Biochemist: Our target is phosphoribosyl-ATP pyrophosphatase from Haloarcula marismortui, an enzyme of histidine biosynthesis. The sequence shown may be one domain of it.
Target sequence: MSDDTGDVIDELFAVIEDRKANLPEDSYTASLFTHEKGENAVLEKLGEETTELILAAKDDDTEELAHESADIVYHLLVLLSMKEMDIDDLRAELAKRR
The binder is a 79-residue minibinder.
Starting design: SAAENEARGRRLVRILARILEQLDKGPESEGERQLLKALYYYNKAGLEQLLKDKGEDVPDEVKARFKAALKKEKKVMSQ

Co-folded model of the target and the binder:
Amino acid sequence: MSDDTGDVIDELFAVIEDRKANLPEDSYTASLFTHEKGENAVLEKLGEETTELILAAKDDDTEELAHESADIVYHLLVLLSMKEMDIDDLRAELAKRR
Amino acid sequence: SAAENEARGRRLVRILARILEQLDKGPESEGERQLLKALYYYNKAGLEQLLKDKGEDVPDEVKARFKAALKKEKKVMSQ
Repeated sequence: MSDDTGDVIDELFAVIEDRKANLPEDSYTASLFTHEKGENAVLEKLGEETTELILAAKDDDTEELAHESADIVYHLLVLLSMKEMDIDDLRAELAKRR
Repeated sequence: SAAENEARGRRLVRILARILEQLDKGPESEGERQLLKALYYYNKAGLEQLLKDKGEDVPDEVKARFKAALKKEKKVMSQ
């Protein structure tokens, strides 16, 4: 039994790290790591996705809200990877809030 | 890439239109009104910069929708 079976966040971060390392063609994730804007591409996406999250909440559109929440989490993990951080750094901060 | 720039342009103009709809409906508080205005101008600046840097990648349809948003902005922001 793998410790990863119930933790999709760890699995997603591992995929992001793999795309960073291998840079496969036709990968959206890989394109973020090679983007001409550098990390600003991700920062801009976070701003746009946050706006869409707020609008989804105001519209009570729970399907869109889930979608935008996932996009934010995804781009947040990409940013952590760009900053050479580990998912455990995020986990430690979250643990402080319990 | 040109496809990424097109997709971003479509997203940004949709965001602007949705914010203007919320402002036109009348926010529930002044705080909400100011938040929506801030988000509008933040995303408007993003679209303006995209058009300046990569305007050739942005479809005419998106540019027309932005022009429509600017007209509605003038009406909505004067309230």
How does it sit?

Structural biologist: Its first two helices lie against a mostly helical face of the target. Helix 1 brings a row of arginines (Arg8, Arg11, Arg14, Arg18) to target acids, chiefly Glu44, Glu48, Glu52, Asp59 and Glu64. Between them, Leu12, Ile15 and Ile19 rest on Glu48, Thr51, Glu52 and Leu55. Helix 2 adds Leu39 on Thr51 and Ile54, Asn43 on Thr51, and Glu32 paired with Lys58. Keep in mind that the complexes are predicted and the effects on binding are judged from those predictions; nothing here is measured.

Biochemist: The first trial pairs Q22H with G46A. Gln22, on helix 1, rests on the target's Lys58 and hydrogen-bonds to Asp59. Gly46, on helix 2, has no steady contact. What happens?

Structural biologist: Predicted affinity increases, so both mutations enter the template. His22 keeps the contacts with Lys58 and Asp59, while Ala46 just grazes Glu48. Alanine generally suits a helix better than glycine, which may help, but the pair was tested together and the contacts hardly change, so neither mutation can claim the gain.

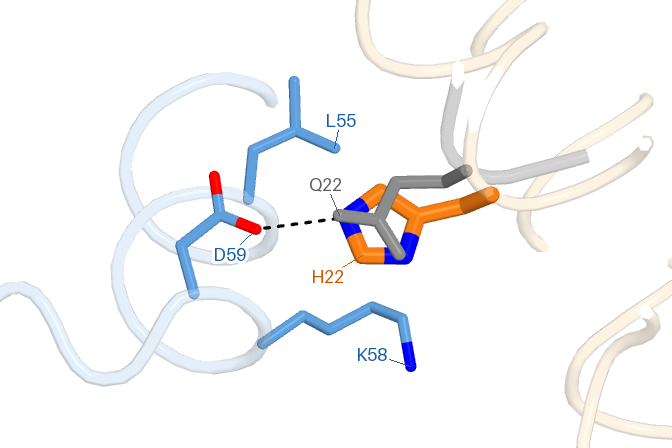
Close-up of Q22H, with the old side chain gray, the new one orange and the target's Leu55, Lys58 and Asp59 blue. Each close-up shows one of several predicted models, with close polar atoms joined by dashes; only those that persist from model to model count as bonds in the text.

Biochemist: Next is N43H, alone. Asn43 sits on helix 2 and hydrogen-bonds to the target's Thr51. Does histidine do as well there?

Structural biologist: With this mutation predicted affinity increases again, and His43 joins the template. It keeps the hydrogen bond to Thr51 and now lies against Glu48 as well. Leu39 loses its contact with Ile54, and Tyr42 its contact with Gly47. Probably the larger ring covers more of the target while staying polar enough for the hydrogen bond.

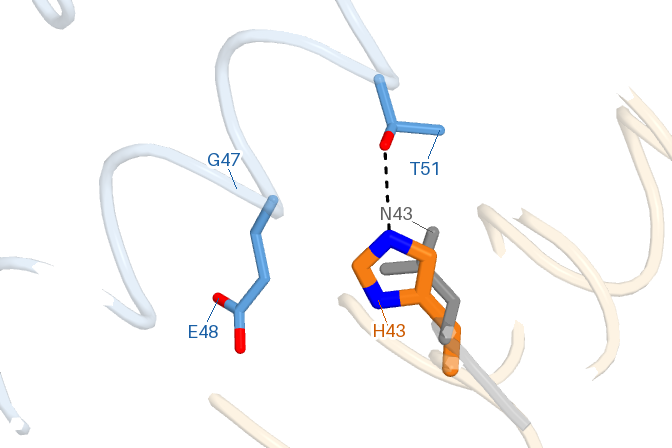
Close-up of N43H near the target's Gly47, Glu48 and Thr51.

Biochemist: Now two mutations on helix 1, R11Q and I19M. Arg11 forms salt bridges with the target's Glu48, Glu52 and Glu68, though Lys45 is also near. Ile19 rests on Leu55.

Structural biologist: Predicted affinity decreases sharply, and the template stays as it was. Neither new side chain is placed reliably against the target. Glutamine has no charge to offer three glutamates, which is a likely part of the problem, but this trial can't divide the loss between the two positions.

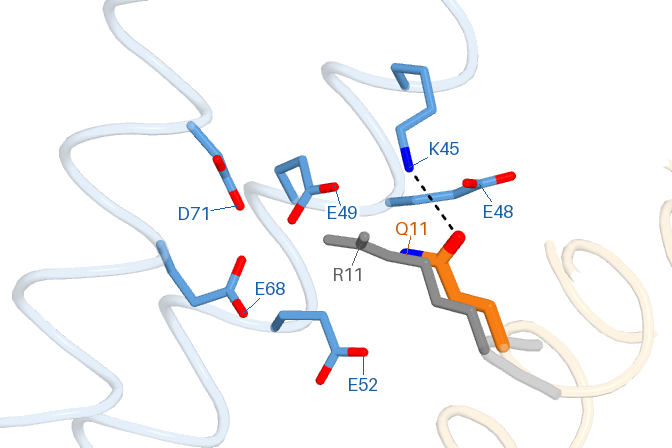
Close-up of R11Q, with the target's Lys45, Glu48, Glu52 and Glu68 among the residues drawn.

Biochemist: E21D shortens an acidic side chain on helix 1. Glu21 has no steady contact with the target. Does the change register?

Structural biologist: Predicted affinity stays about the same, and the template keeps Glu21. Asp21 makes no steady contact either. The charge is unchanged and the position lies off the interface, so a flat result is unsurprising.

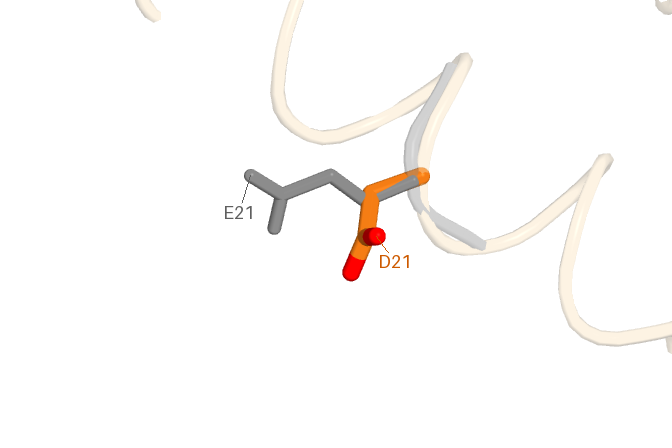
Close-up of E21D, where no target residue is close enough to be drawn.

Biochemist: Back to Arg11, this time by itself: R11E reverses the charge. The arginine's partners are Glu48, Glu52 and Glu68, with Lys45 as a like-charged neighbor.

Structural biologist: The mutation is not kept, as predicted affinity decreases. Glu11 does find a salt bridge with Lys45, but it now sits near Glu48 and Glu52 with the same charge as theirs. One new attraction probably doesn't repay three lost ones plus that repulsion.

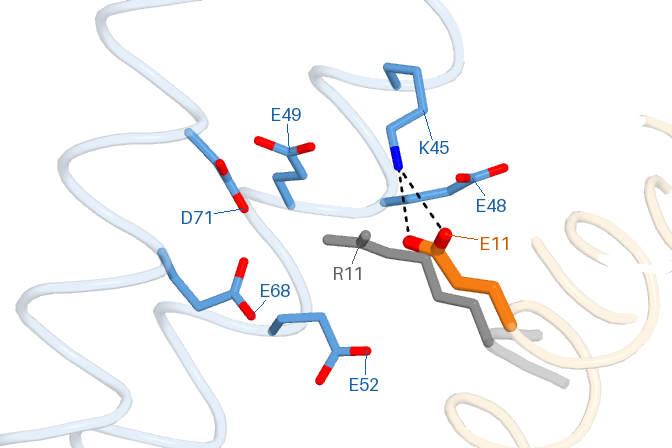
Close-up of R11E, with the target's Lys45, Glu48, Glu52 and Glu68 among the residues drawn.

Biochemist: I15V and R18D come together, both on helix 1. Ile15 rests on the target's Glu48 and Glu52. Arg18 lies along Leu55 and forms salt bridges with Asp59 and Glu64.

Structural biologist: A large loss: predicted affinity decreases far below the template's, which is unchanged. Neither Val15 nor Asp18 gets a dependable position in the model. Putting a negative charge before Asp59 and Glu64 should be unfavorable, though the share due to valine is unresolved here.

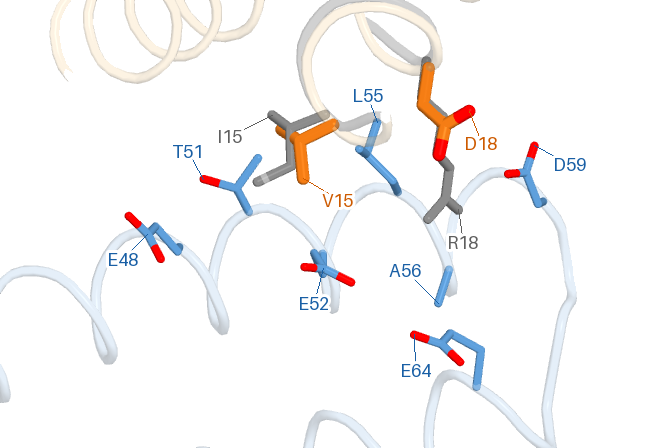
Close-up of I15V and R18D, with the target's Glu48, Glu52, Leu55, Asp59 and Glu64 among the residues drawn.

Biochemist: The next pair spans both helices: H22D and L39Y. His22 contacts the target's Lys58 and Asp59, and Leu39 rests on Thr51.

Structural biologist: Here too predicted affinity decreases by a wide margin, and both original residues stay. The model settles on no reliable placement for either replacement. Asp22 would bring a negative charge toward Asp59, and Tyr39 is much bulkier than leucine; either could hurt, and the trial doesn't say which does.

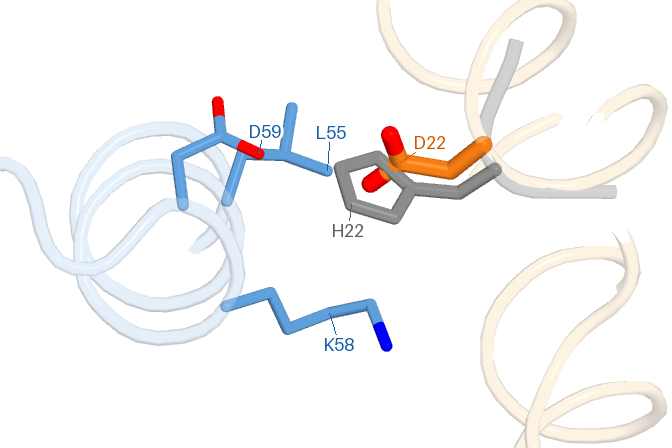
Close-up of H22D near the target's Leu55, Lys58 and Asp59.

Biochemist: I19M now stands alone. Ile19 rests on the target's Leu55, and methionine is also hydrophobic.

Structural biologist: Even so, predicted affinity decreases sharply, and Ile19 remains. Met19 touches both Thr51 and Leu55, so its own contacts look adequate. Elsewhere, Glu32 no longer lies against Lys58, nor Leu39 against Thr51. Methionine's greater flexibility may play a part, but the contacts don't really explain so large a drop. The result does show that I19M alone is costly, leaving the share of R11Q in the earlier pair uncertain.

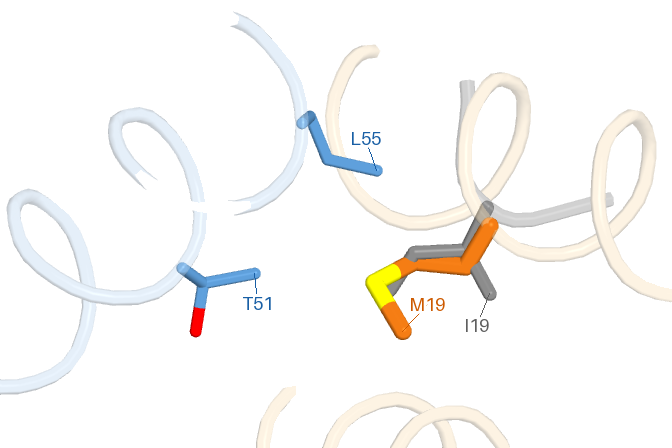
Close-up of I19M near the target's Thr51 and Leu55.

Biochemist: R11H comes with I15N. Arg11 pairs with the target's Glu48, Glu52 and Glu68; Ile15 rests on Glu48 and Glu52.

Structural biologist: The template survives this one, since predicted affinity decreases greatly. His11 still rests on Glu48 and Glu52 and hydrogen-bonds to Glu52, but the salt bridges are gone. Asn15 only skims Glu48, Thr51 and Glu52. Glu4 and His43 also lose their hydrogen bonds to His35 and Thr51. Losing charge at one position and greasy surface at the other both plausibly contribute, in unknown proportion.

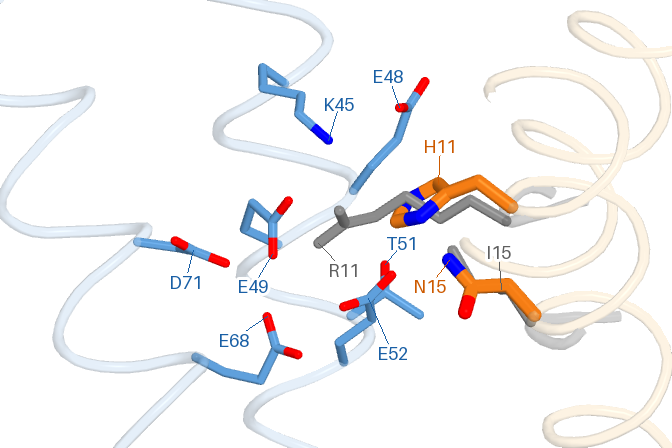
Close-up of R11H and I15N, with the target's Glu48, Thr51, Glu52 and Glu68 among the residues drawn.

Biochemist: R14L and I15S are neighbors on helix 1. Arg14 forms a salt bridge with the target's Glu52, and Ile15 rests on Glu48 and Glu52.

Structural biologist: Predicted affinity decreases, and neither mutation is carried on. Leu14 has no steady contact, and Ser15 makes only slight ones with Glu52 and Leu55. Tyr42 gains a hydrogen bond to Glu48, without rescuing the design. Leucine can't pair with a glutamate and serine is small, so both changes may weaken the interface.

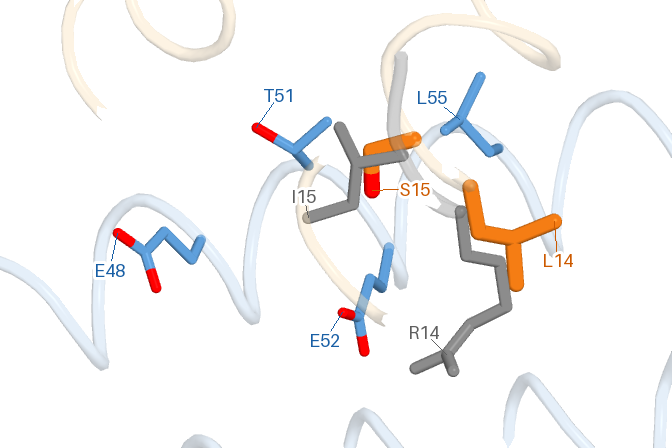
Close-up of R14L and I15S near the target's Glu48, Thr51, Glu52 and Leu55.

Biochemist: I15V returns without a partner. It trims one carbon from a side chain that rests on the target's Glu48 and Glu52.

Structural biologist: That small trim still counts: predicted affinity decreases, and Ile15 stays. Val15 keeps Glu52 but loses Glu48. Leu12 also leaves Glu48, and Arg11 loses its salt bridge with Glu68. The shorter side chain probably fills the space less well.

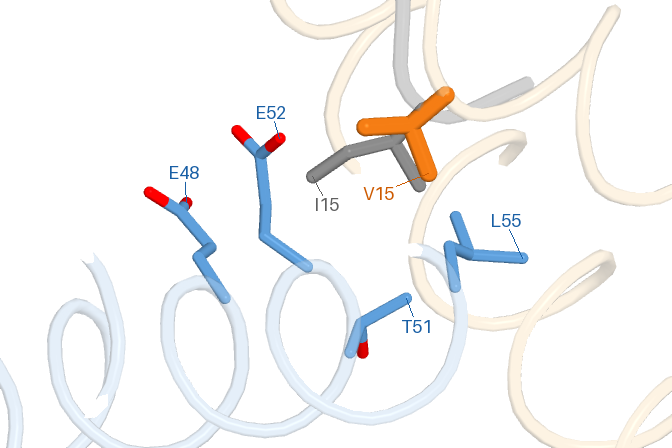
Close-up of I15V near the target's Glu48, Thr51, Glu52 and Leu55.

Biochemist: R18E isolates a charge reversal at Arg18, which lies on the target's Leu55 and pairs with Asp59 and Glu64.

Structural biologist: Predicted affinity decreases, so Arg18 holds its place in the template. Glu18 still rests on Leu55, but both salt bridges disappear. An acid facing two acids is the likely reason.

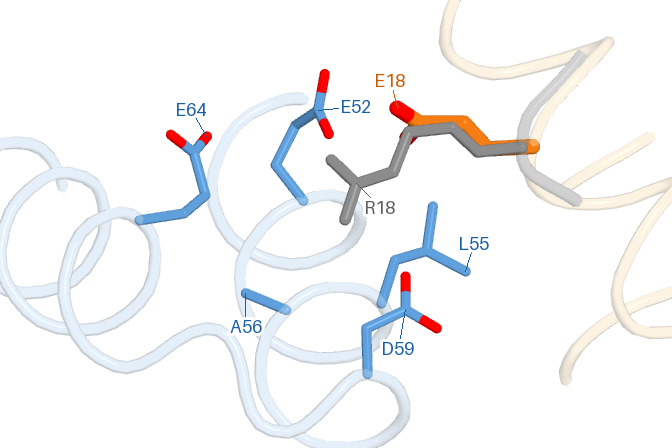
Close-up of R18E, with the target's Leu55, Asp59 and Glu64 among the residues drawn.

Biochemist: E4K reverses a charge near the start of helix 1. In the template, Glu4 hydrogen-bonds to the target's His35.

Structural biologist: The lysine is not adopted: predicted affinity decreases. Lys4 hydrogen-bonds to Ser31 instead of His35, and Arg11 no longer rests on Glu52. One hydrogen bond replaces another, so the lost contact with His35 is a tentative explanation at best.

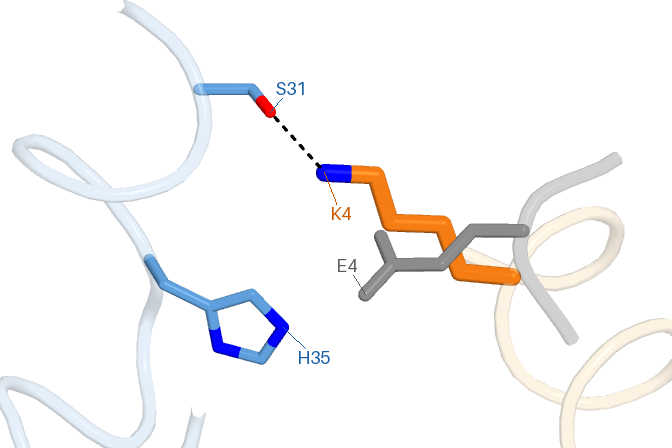
Close-up of E4K near the target's Ser31 and His35.

Biochemist: E4Q removes that charge rather than reversing it, and L39Y accompanies it. Glu4 hydrogen-bonds to the target's His35; Leu39 rests on Thr51.

Structural biologist: Predicted affinity decreases sharply, leaving the template alone. Gln4 makes only faint contact with Ser31 and His35, while Tyr39 moves from Thr51 to Ile54. Tyrosine's bulk may disturb the fit on helix 2, but the two effects can't be separated.

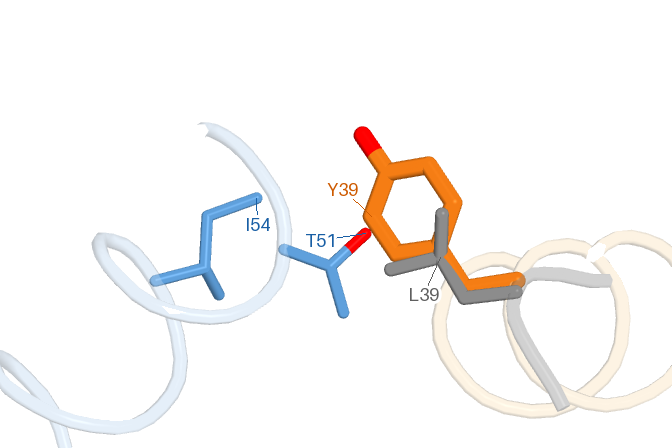
Close-up of L39Y near the target's Thr51 and Ile54.

Biochemist: I15L and I19V swap one branched or unbranched hydrophobic shape for another. Ile15 rests on the target's Glu48 and Glu52, Ile19 on Leu55.

Structural biologist: Predicted affinity decreases, and both isoleucines stay. Leu15 touches Glu48, Thr51 and Glu52, and Val19 still meets Leu55, though Arg11 loses its contact along Glu52. These contacts don't account well for the loss; a subtly poorer fit is possible.

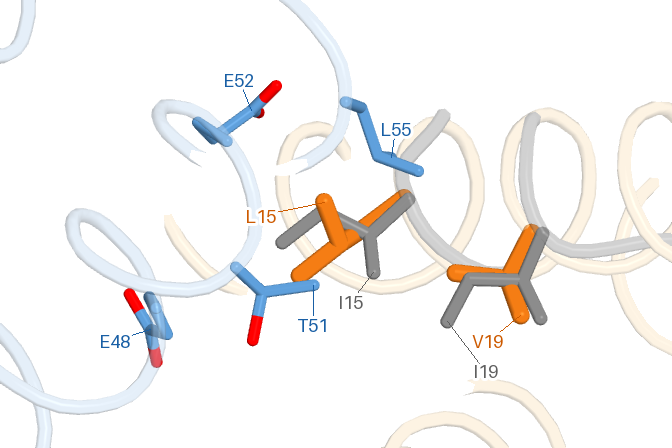
Close-up of I15L and I19V near the target's Glu48, Thr51, Glu52 and Leu55.

Biochemist: R8K, on helix 1, joins L36F, on helix 2. Arg8 pairs with the target's Glu44 and Glu48 despite nearby Lys37, and Leu36 only brushes Leu55.

Structural biologist: Predicted affinity increases, and both mutations enter the template. Lys8 keeps the salt bridge with Glu44 but gives up Glu48. Phe36 now rests firmly on Ile54 and Leu55, and Glu28 gains a salt bridge with Lys58. The larger aromatic surface against two hydrophobic residues is a likely contributor, though the two mutations are not separated.

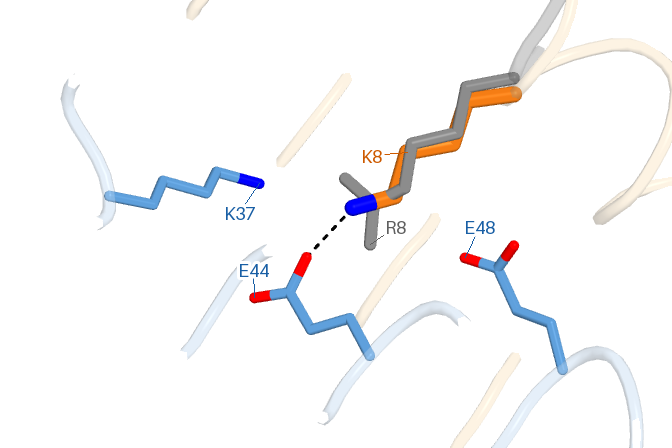
Close-up of R8K near the target's Lys37, Glu44 and Glu48.

Biochemist: R18E reappears in the new template, now with Y42F. Arg18 has the same partners, Leu55, Asp59 and Glu64. Tyr42, on helix 2, makes slight contact with the target's Glu44.

Structural biologist: Predicted affinity decreases sharply, and neither mutation is kept. Glu18 stays on Leu55 but now also sits near Glu52, another like charge. Phe42 has no steady contact. Charge repulsion at position 18 fits the earlier result; whether Y42F adds to the loss is unclear.

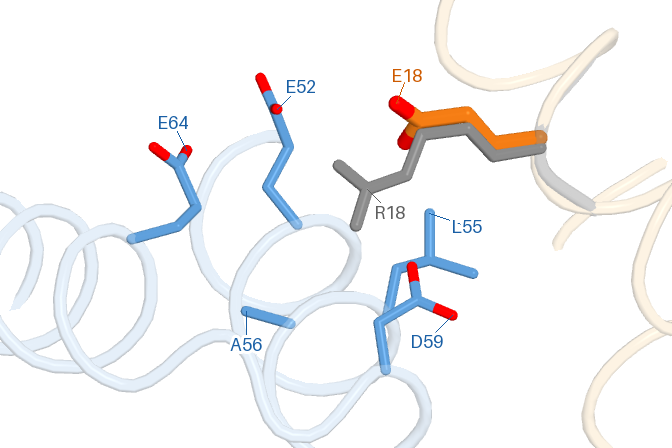
Close-up of R18E, with the target's Glu52, Leu55, Asp59 and Glu64 among the residues drawn.

Biochemist: L12M and R14I both fall on helix 1. Leu12 rests on the target's Glu48, and Arg14 forms a salt bridge with Glu52.

Structural biologist: Predicted affinity decreases, and the template stands. Met12 just reaches Glu48, and Ile14 has no steady contact. Arg11 loses its salt bridges with Glu52 and Glu68, and Ile15 its contact with Glu48. Removing a positive charge beside Glu52 probably hurts, but L12M shares the trial.

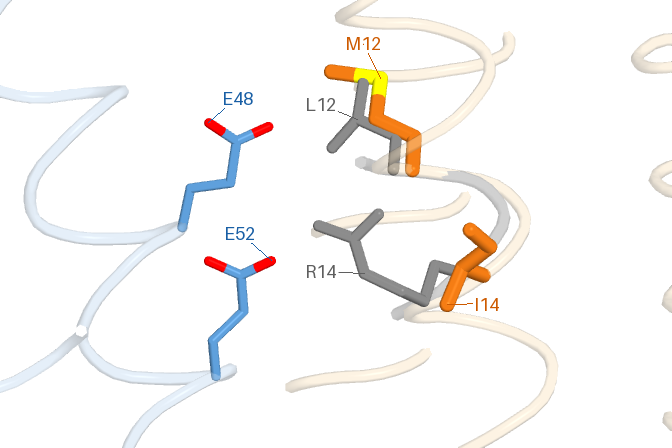
Close-up of L12M and R14I near the target's Glu48 and Glu52.

Biochemist: So which design finishes best?

Structural biologist: The one carrying Q22H, G46A, N43H, R8K and L36F, with predicted affinity far above the start's.
Final design: SAAENEAKGRRLVRILARILEHLDKGPESEGERQLFKALYYYHKAALEQLLKDKGEDVPDEVKARFKAALKKEKKVMSQ

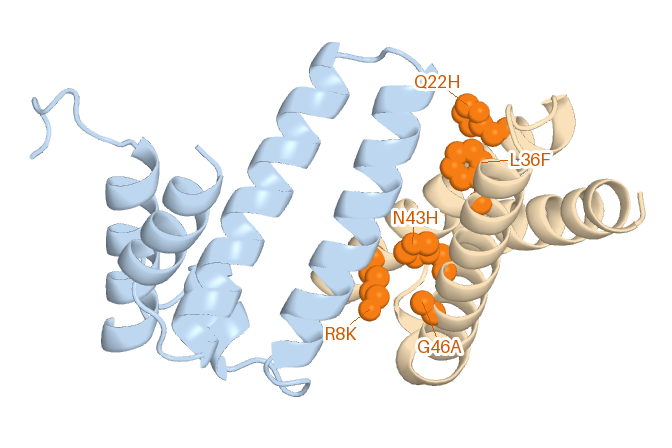
The whole final complex, with the target pale blue, the binder pale orange and the side chains that differ from the start as orange spheres.

Biochemist: What, then, does this target want from a binder?

Structural biologist: The predictions favor positive charge on helix 1 facing the target's acids. Arg11 serves Glu48, Glu52 and Glu68, and Arg18 serves Asp59 and Glu64; reversing either charge alone lowers predicted affinity. Arg14, facing Glu52, probably matters too, although its replacements were always tested with a partner. At position 8, lysine is acceptable alongside L36F.

Between the charges, keep isoleucine at 15 and 19. I15V and I19M each lose alone, so being hydrophobic isn't enough; shape seems to count. Polar residues at 15 also fare badly, though only in pairs.

On helix 2, His43 is the clearest gain, touching Glu48 and Thr51. Phe36 over Ile54 and Leu55 looks useful, with credit shared. Leucine at 39 is the safer choice, since tyrosine appears only in losing pairs. Glu28 and Glu32 suit Lys58, and His22 sits well by Lys58 and Asp59. Near His35, Glu4 is preferred to lysine.

Above all, avoid placing acids against the target's acidic stretch, and avoid trimming or loosening the isoleucines. Changes away from the interface, like E21D, may do little. All of this is what the predictions favor; whether any of these designs really binds is unknown.